A binder for this site has to cover exposed hydrocarbon without stranding the polar groups around it. The target, an Hpt domain-containing protein from Marivita, presents helices and loops in which leucines and phenylalanines lie among acidic side chains. Covering a nonpolar patch releases water, but burying a charge or a backbone carbonyl is costly unless the binder supplies a partner. All structures and binding effects described here come from computation, and none has been measured in a laboratory.

Target sequence: MVEQISILHPHDTAFFDEDTLNALSRDLGPNVAENILCRALEDMAARLNQIRDEYSEGNETALRKSVRSLIPIAEQIGLPAVSSIARDVLICVDRGEGVSIAATLCRLLRSGELAISCADLGMDLSV

Starting minibinder, 69 residues: SMTLLEKLLNPEFKKELIEALREYEEKYGFEVEIKKNGKTIHPLGESFTAEQYRKIFREFLKKWEKRQQ

At the start, the binder's first helix lays L4, L5, L8 and L9 against a surface that includes target F16, L21 and L37. Its third helix runs along the target from E113 to the C-terminal tail. Replacements always refer to the binder, and each variant is compared with its parent, the best design up to that point.

The variant K39F/T40N/Y53F is expected to be a stronger binder than the starting design. Positions 39 and 40, in the binder's second strand, had no steady contact with the target. Now F39 lies against target F15 and pairs with its backbone, while N40 touches target A14. In the third helix, position 53 loses its hydroxyl, keeps target L114 and trades E113 for S117. The pose shifts, and binder N37 gains hydrogen bonds to target E18 and D19, although K7 loses its bond to the backbone of target L121. Backbone pairing with the target's N-terminal loop plausibly helps, but the credit cannot be divided among the replacements. This variant becomes the parent.

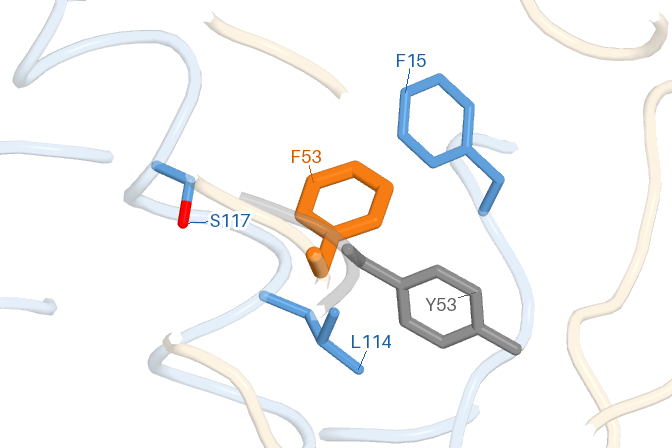
Y53F near target F15, L114 and S117, with the old binder laid onto the new pose; in close-ups the old side chain is gray, the new one orange and the target's residues blue. These views use one predicted model apiece and draw its polar contacts as dashes; a bond that most other predictions lack is treated as absent in the text.

With E46F/F53Y/E65K, computed binding goes down. The loop residue E46 only grazed target R110, and phenylalanine finds no steady partner there. Tyrosine at 53 keeps target L114 but lets go of S117. K65, in the third helix, forms a salt bridge with target D124, yet this attractive pairing is not enough to put the combination ahead.

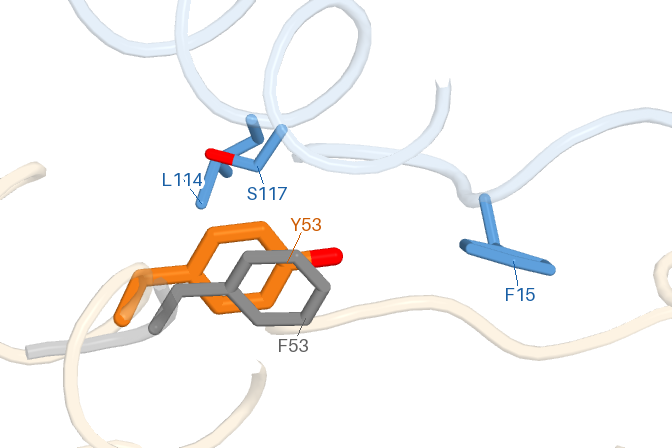
F53Y with target F15, L114 and S117.

L5Y, in the first helix, is computed to be unfavorable. Leucine sits among target L21, A33, E34 and L37. Tyrosine keeps these neighbors and adds hydrogen bonds to the backbone of target L21 and S25, while binder L4 loses its backbone hydrogen bond to target E34. The larger ring may nudge the start of the helix out of place, at a cost the new bonds do not repay.

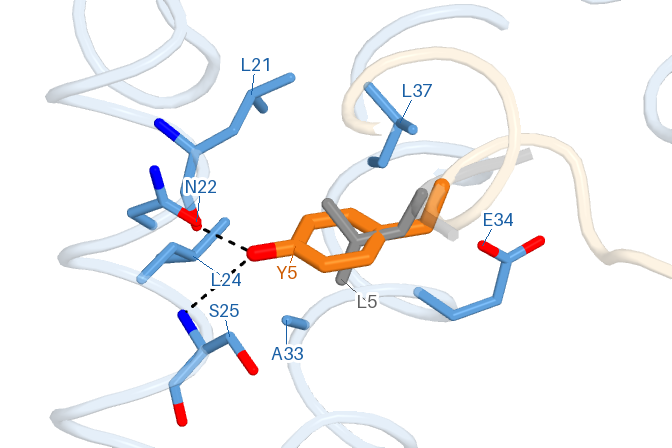
L5Y among target L21, S25, A33, E34 and L37.

Computed binding falls sharply for L17R/N37P/A50Q, and the variant cannot be placed on the target with confidence. In the parent, L17 of the second helix touches target F15, the loop residue N37 pairs with the backbone of target E18, and A50 of the third helix rests against target E113. Proline has no amide hydrogen to donate, and arginine brings charge to a nonpolar contact. Either could do harm, and a cost from glutamine cannot be excluded.

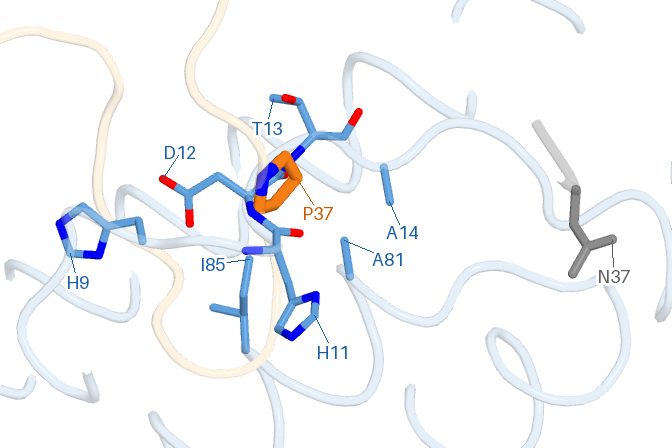
N37P near target H11, D12, T13 and A14, with the variant laid onto the parent's pose.

L4E/K14I/F57I is expected to be a much weaker binder, again with no reliable placement. It puts a carboxylate where L4 met target L37 and C118, close to the acidic E34. It also removes the salt bridge from K14, in the second helix, to target E18, and shrinks the third-helix ring that covered target C118 and L121. The first two changes are chemically suspect, though neither is tested alone.

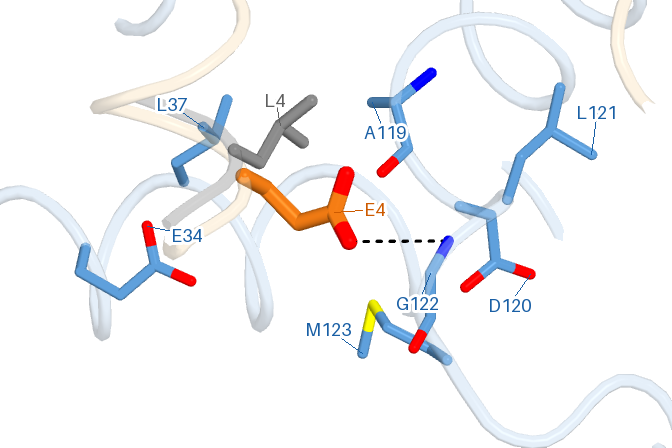
L4E with target E34, L37, L121 and G122.

S1L/T3N/L9N is computed to be strongly unfavorable, and its position on the target is uncertain. In the parent, S1 only brushes target S126, T3 hydrogen-bonds to target E34, and L9 covers target E18, L21 and N22. Losing the nonpolar cover of L9 is a plausible cause, but the two N-terminal replacements may contribute.

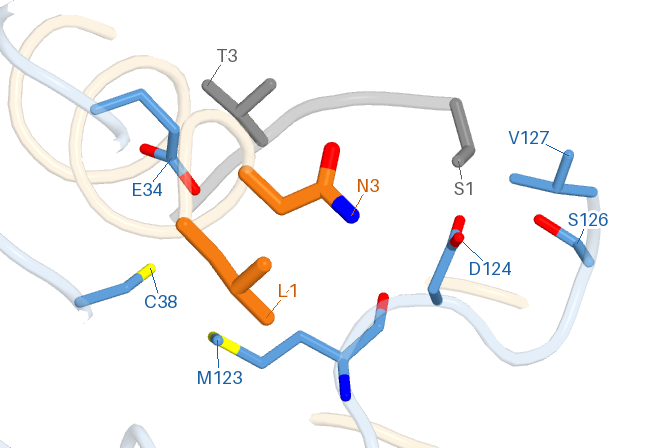
S1L and T3N near target E34, C38 and S126, with the variant laid onto the parent's pose.

For I41T, in the second strand, computed binding goes down. Both residues pair with the backbone of target T13, but only isoleucine also nestles against that residue. The pose shifts, and binder F53 and R54 leave target S117. Threonine preserves the branched shape while giving up hydrocarbon, so nonpolar bulk here probably helps to seat the strand.

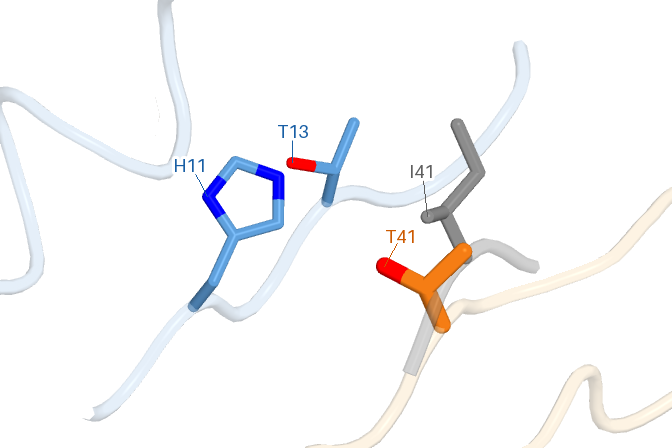
I41T beside target H11 and T13.

F57N makes computed binding go up. Phenylalanine touched target C118 and L121, whereas the smaller, polar asparagine touches only L121. The gains appear elsewhere: binder L4 returns to target L121 and G122, and K7 recovers its hydrogen bond to the L121 backbone, although I41 loses its pairing with target T13. Removing the ring may let the first helix settle around L121. The earlier variant containing F57I does not decide whether size is the reason, because it carried other changes. F57N is carried forward into the new parent.

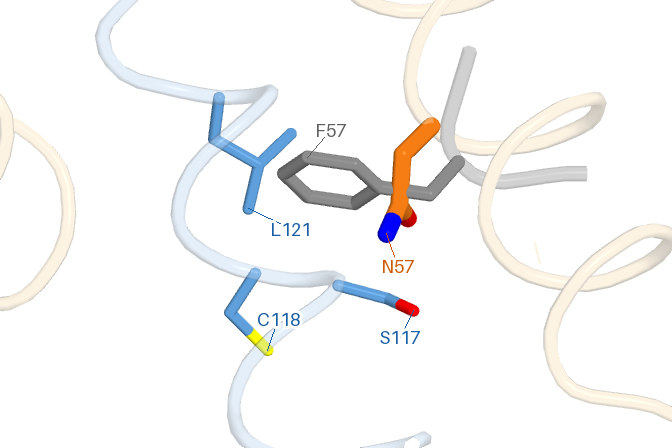
F57N with target S117, C118 and L121.

K7V, in the first helix, is expected to give a far weaker binder. Lysine donates a hydrogen bond to the backbone of target L121, near the end of a helix, where carbonyls often lack partners. Valine touches target G122 and S126 but has no donor in its side chain, and binder L4 also slips off L121. The lysine appears to fasten this edge of the interface.

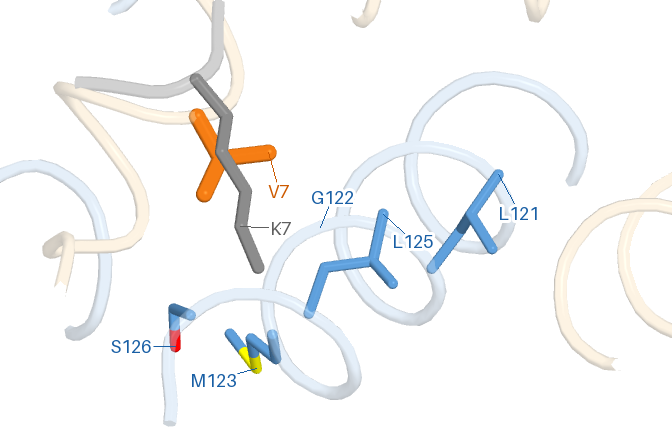
K7V near target L121, G122, M123 and S126.

Computed binding drops steeply with L61W. From the third helix, leucine reaches target L121, M123 and L125, while tryptophan retains only L121. Binder L4 and K7 both lose their hold on that same residue. The rigid indole is probably too bulky for this corner and disturbs its neighbors.

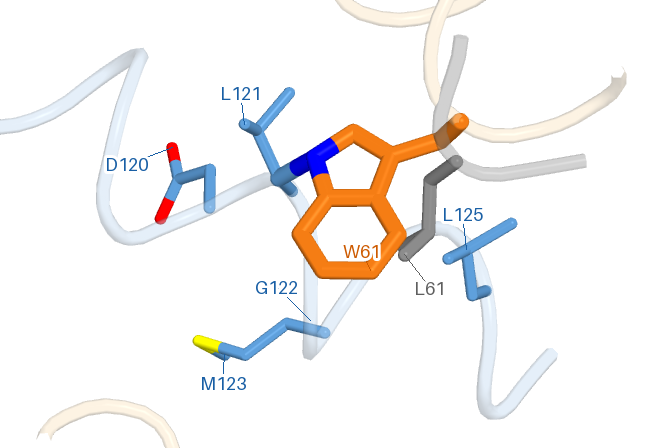
L61W with target L121, M123 and L125.

L4Y/F39Y/G45Q is computed to be highly unfavorable. Tyrosine at 4 reaches further than leucine, adding target L41, A119 and M123 and a hydrogen bond to the C118 backbone. Y39 pairs with the backbone of target F15, which F39 only grazes in this parent, and Q45 keeps the loop's backbone bond to target R110. These local contacts do not explain the decline. Crowding may, since binder K7 loses its bond to target L121 and L61 leaves target M123.

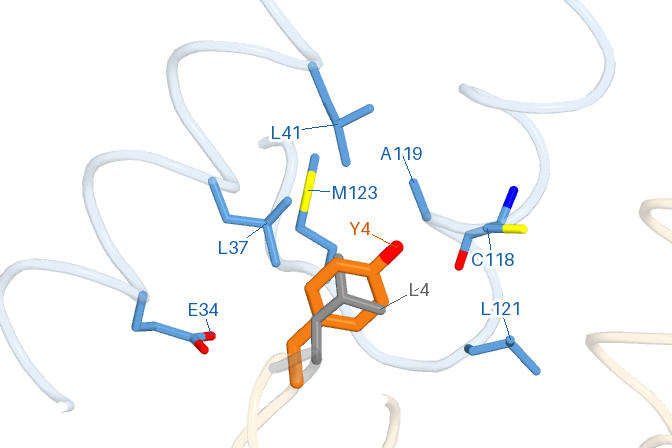
L4Y among target L37, L41, C118, A119, L121 and M123.

R58I leaves computed binding essentially unchanged. Isoleucine, in the third helix, still touches target D120 but cannot form arginine's salt bridge. Binder K7 and E65 gain hydrogen bonds to the backbone of the target's tail. Either these compensate or the salt bridge is worth little, as is common for ion pairs exposed to water. The parent keeps R58.

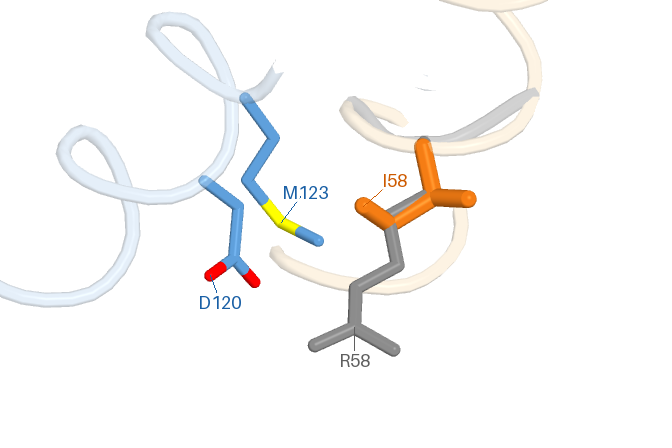
R58I beside target D120 and M123.

F48R is expected to make a much weaker binder. The backbone of this loop residue hydrogen-bonds to target R110, and with arginine that contact disappears. Binder P43 and G45 lose R110 as well. Since F48 meets the target through its backbone, its ring may serve to hold the loop in shape. Repulsion between the arginines is another possibility.

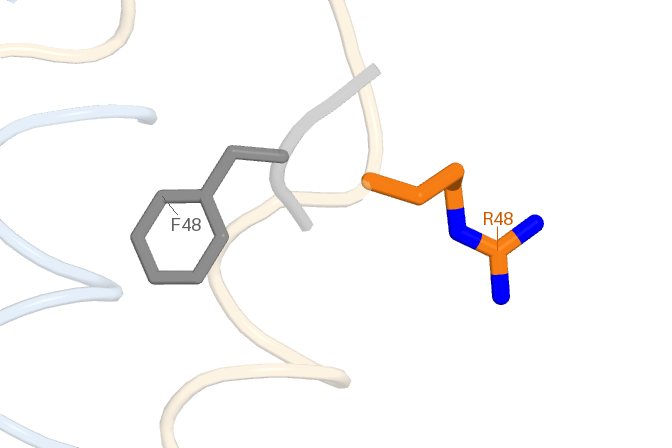
F48R with the old binder laid onto the new pose, and no target residue close enough to be drawn.

Computed binding goes down with G45A/E46A/A50F. Neither alanine makes a steady contact, and the backbone bond from position 45 to target R110 is gone. F50 spreads across target R110, E113 and L114, where alanine touched only E113. Further along that helix, binder L61 leaves target M123 and L125, suggesting that bulk at one end may displace the other. The loop changes could also be responsible.

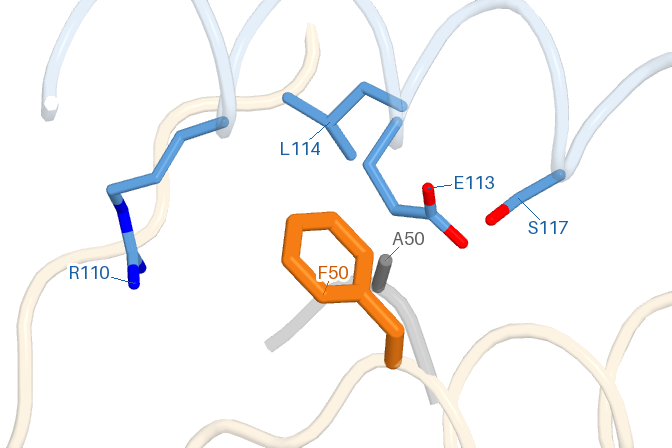
A50F with target R110, E113, L114 and S117.

S1D/L9Q/N40F is computed to be very unfavorable. Position 1 has no steady contact before or after, and position 40 moves from target T13 to A14. Glutamine at 9 exchanges leucine's close packing for hydrogen bonds to target N22, S25 and the L21 backbone. Such bonds largely replace ones made with water, so they may be poor compensation. Binder L61 also loses target M123 and L125, and no single cause can be assigned.

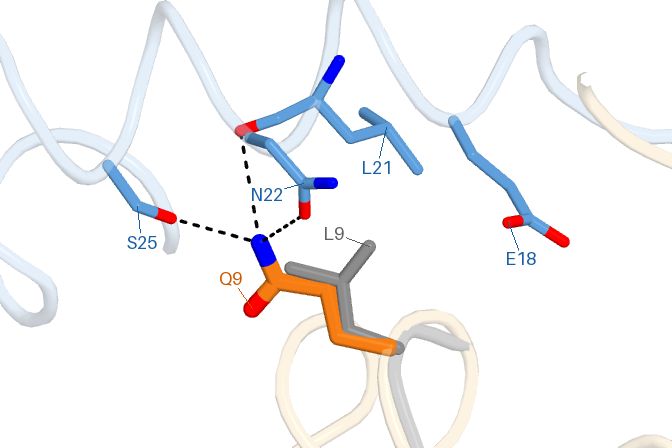
L9Q with target E18, L21, N22 and S25.

For L8F/F53Y/F60Y, computed binding goes down a long way. F8 keeps leucine's partners, target F16 and L21, and adds F15, C118 and A119. Y53 gains a hydrogen bond to the backbone of target A14 but leaves S117, and position 60, in the third helix, loses its faint contact with target L121. The pose shifts, and binder G45 releases target R110. The added bulk may be more than the interface can hold in its previous arrangement.

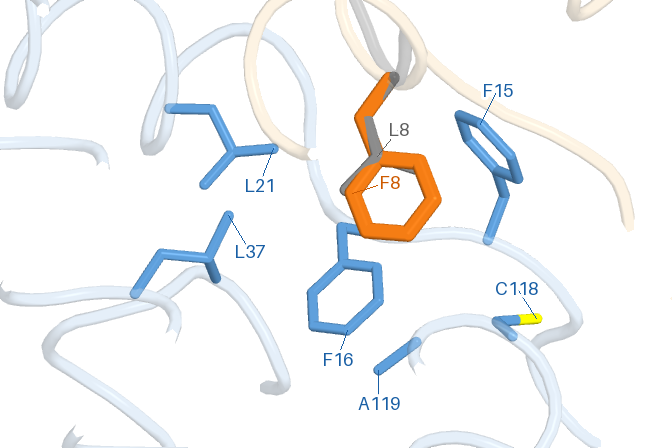
L8F among target F15, F16, L21, C118 and A119.

L8Q/L9I/A50V is expected to be a far weaker binder. Q8 bonds to the backbone of target C118 but places a polar amide against F16 and L21. I9 keeps target L21 and N22 while losing E18. The pose shifts, taking position 50 from target E113 to S6, L8 and R110, and breaking the bonds from binder K7 to target L121 and from N37 to target E18. The new contacts apparently fail to make up for these, whichever replacement drives the shift.

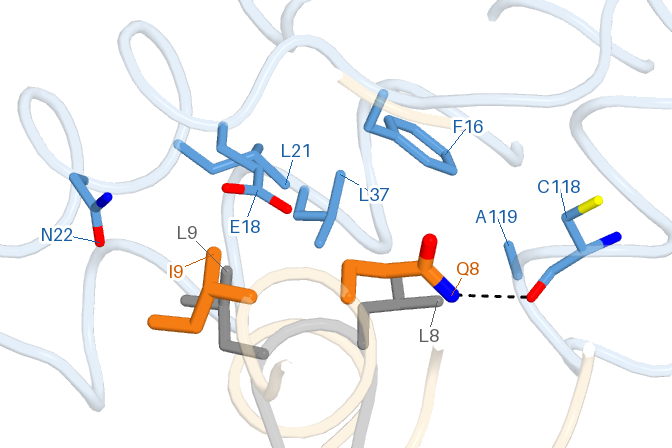
L8Q and L9I with target F16, E18, L21, N22 and C118.

The best design overall carries K39F/T40N/Y53F/F57N. It is expected to be a much stronger binder than the starting design, and its complex is predicted with confidence.

Final sequence: SMTLLEKLLNPEFKKELIEALREYEEKYGFEVEIKKNGFNIHPLGESFTAEQFRKINREFLKKWEKRQQ

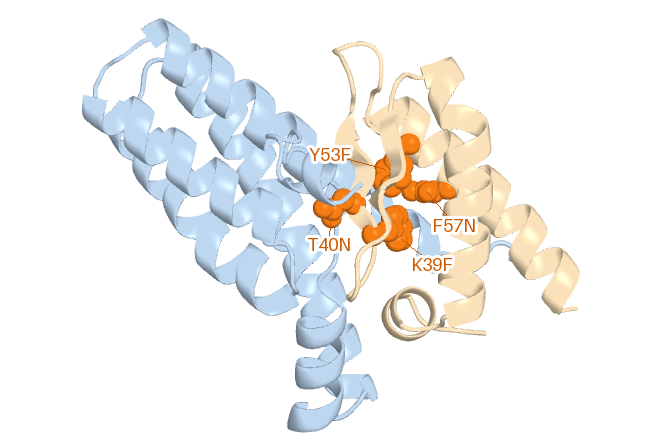
The final complex, with the target pale blue, the binder pale orange and the side chains that differ from the start shown as orange spheres.

Against this target, the predictions favor leucine-sized nonpolar side chains at binder positions 4, 5, 8 and 9, covering target F16, L21, L37 and L121. The evidence is direct for position 5, while the others change only in combinations. Around target L121, the preferred arrangement is a lysine donor at 7, leucine at 61, and asparagine instead of phenylalanine at 57.

Along the target's N-terminal loop, the favored binder offers isoleucine at 41 and hydrogen bonds from N37 to target E18 and D19. F39, N40 and F53 are supported as a group. Near target R110, the predictions favor keeping F48 and the loop whose backbone bonds to that arginine. The salt bridge from K14 to target E18 is retained but never tested alone, whereas position 58 tolerates losing its charge.

The changes to avoid are large aromatic rings at 5 and 61, loss of the donor at 7, threonine at 41 and arginine at 48. Polar or bulky substitutes for the other first-helix leucines, and larger residues at 50, also warrant caution. Added contacts at one position often come with losses at another, and the predictions favor side chains that leave their neighbors seated.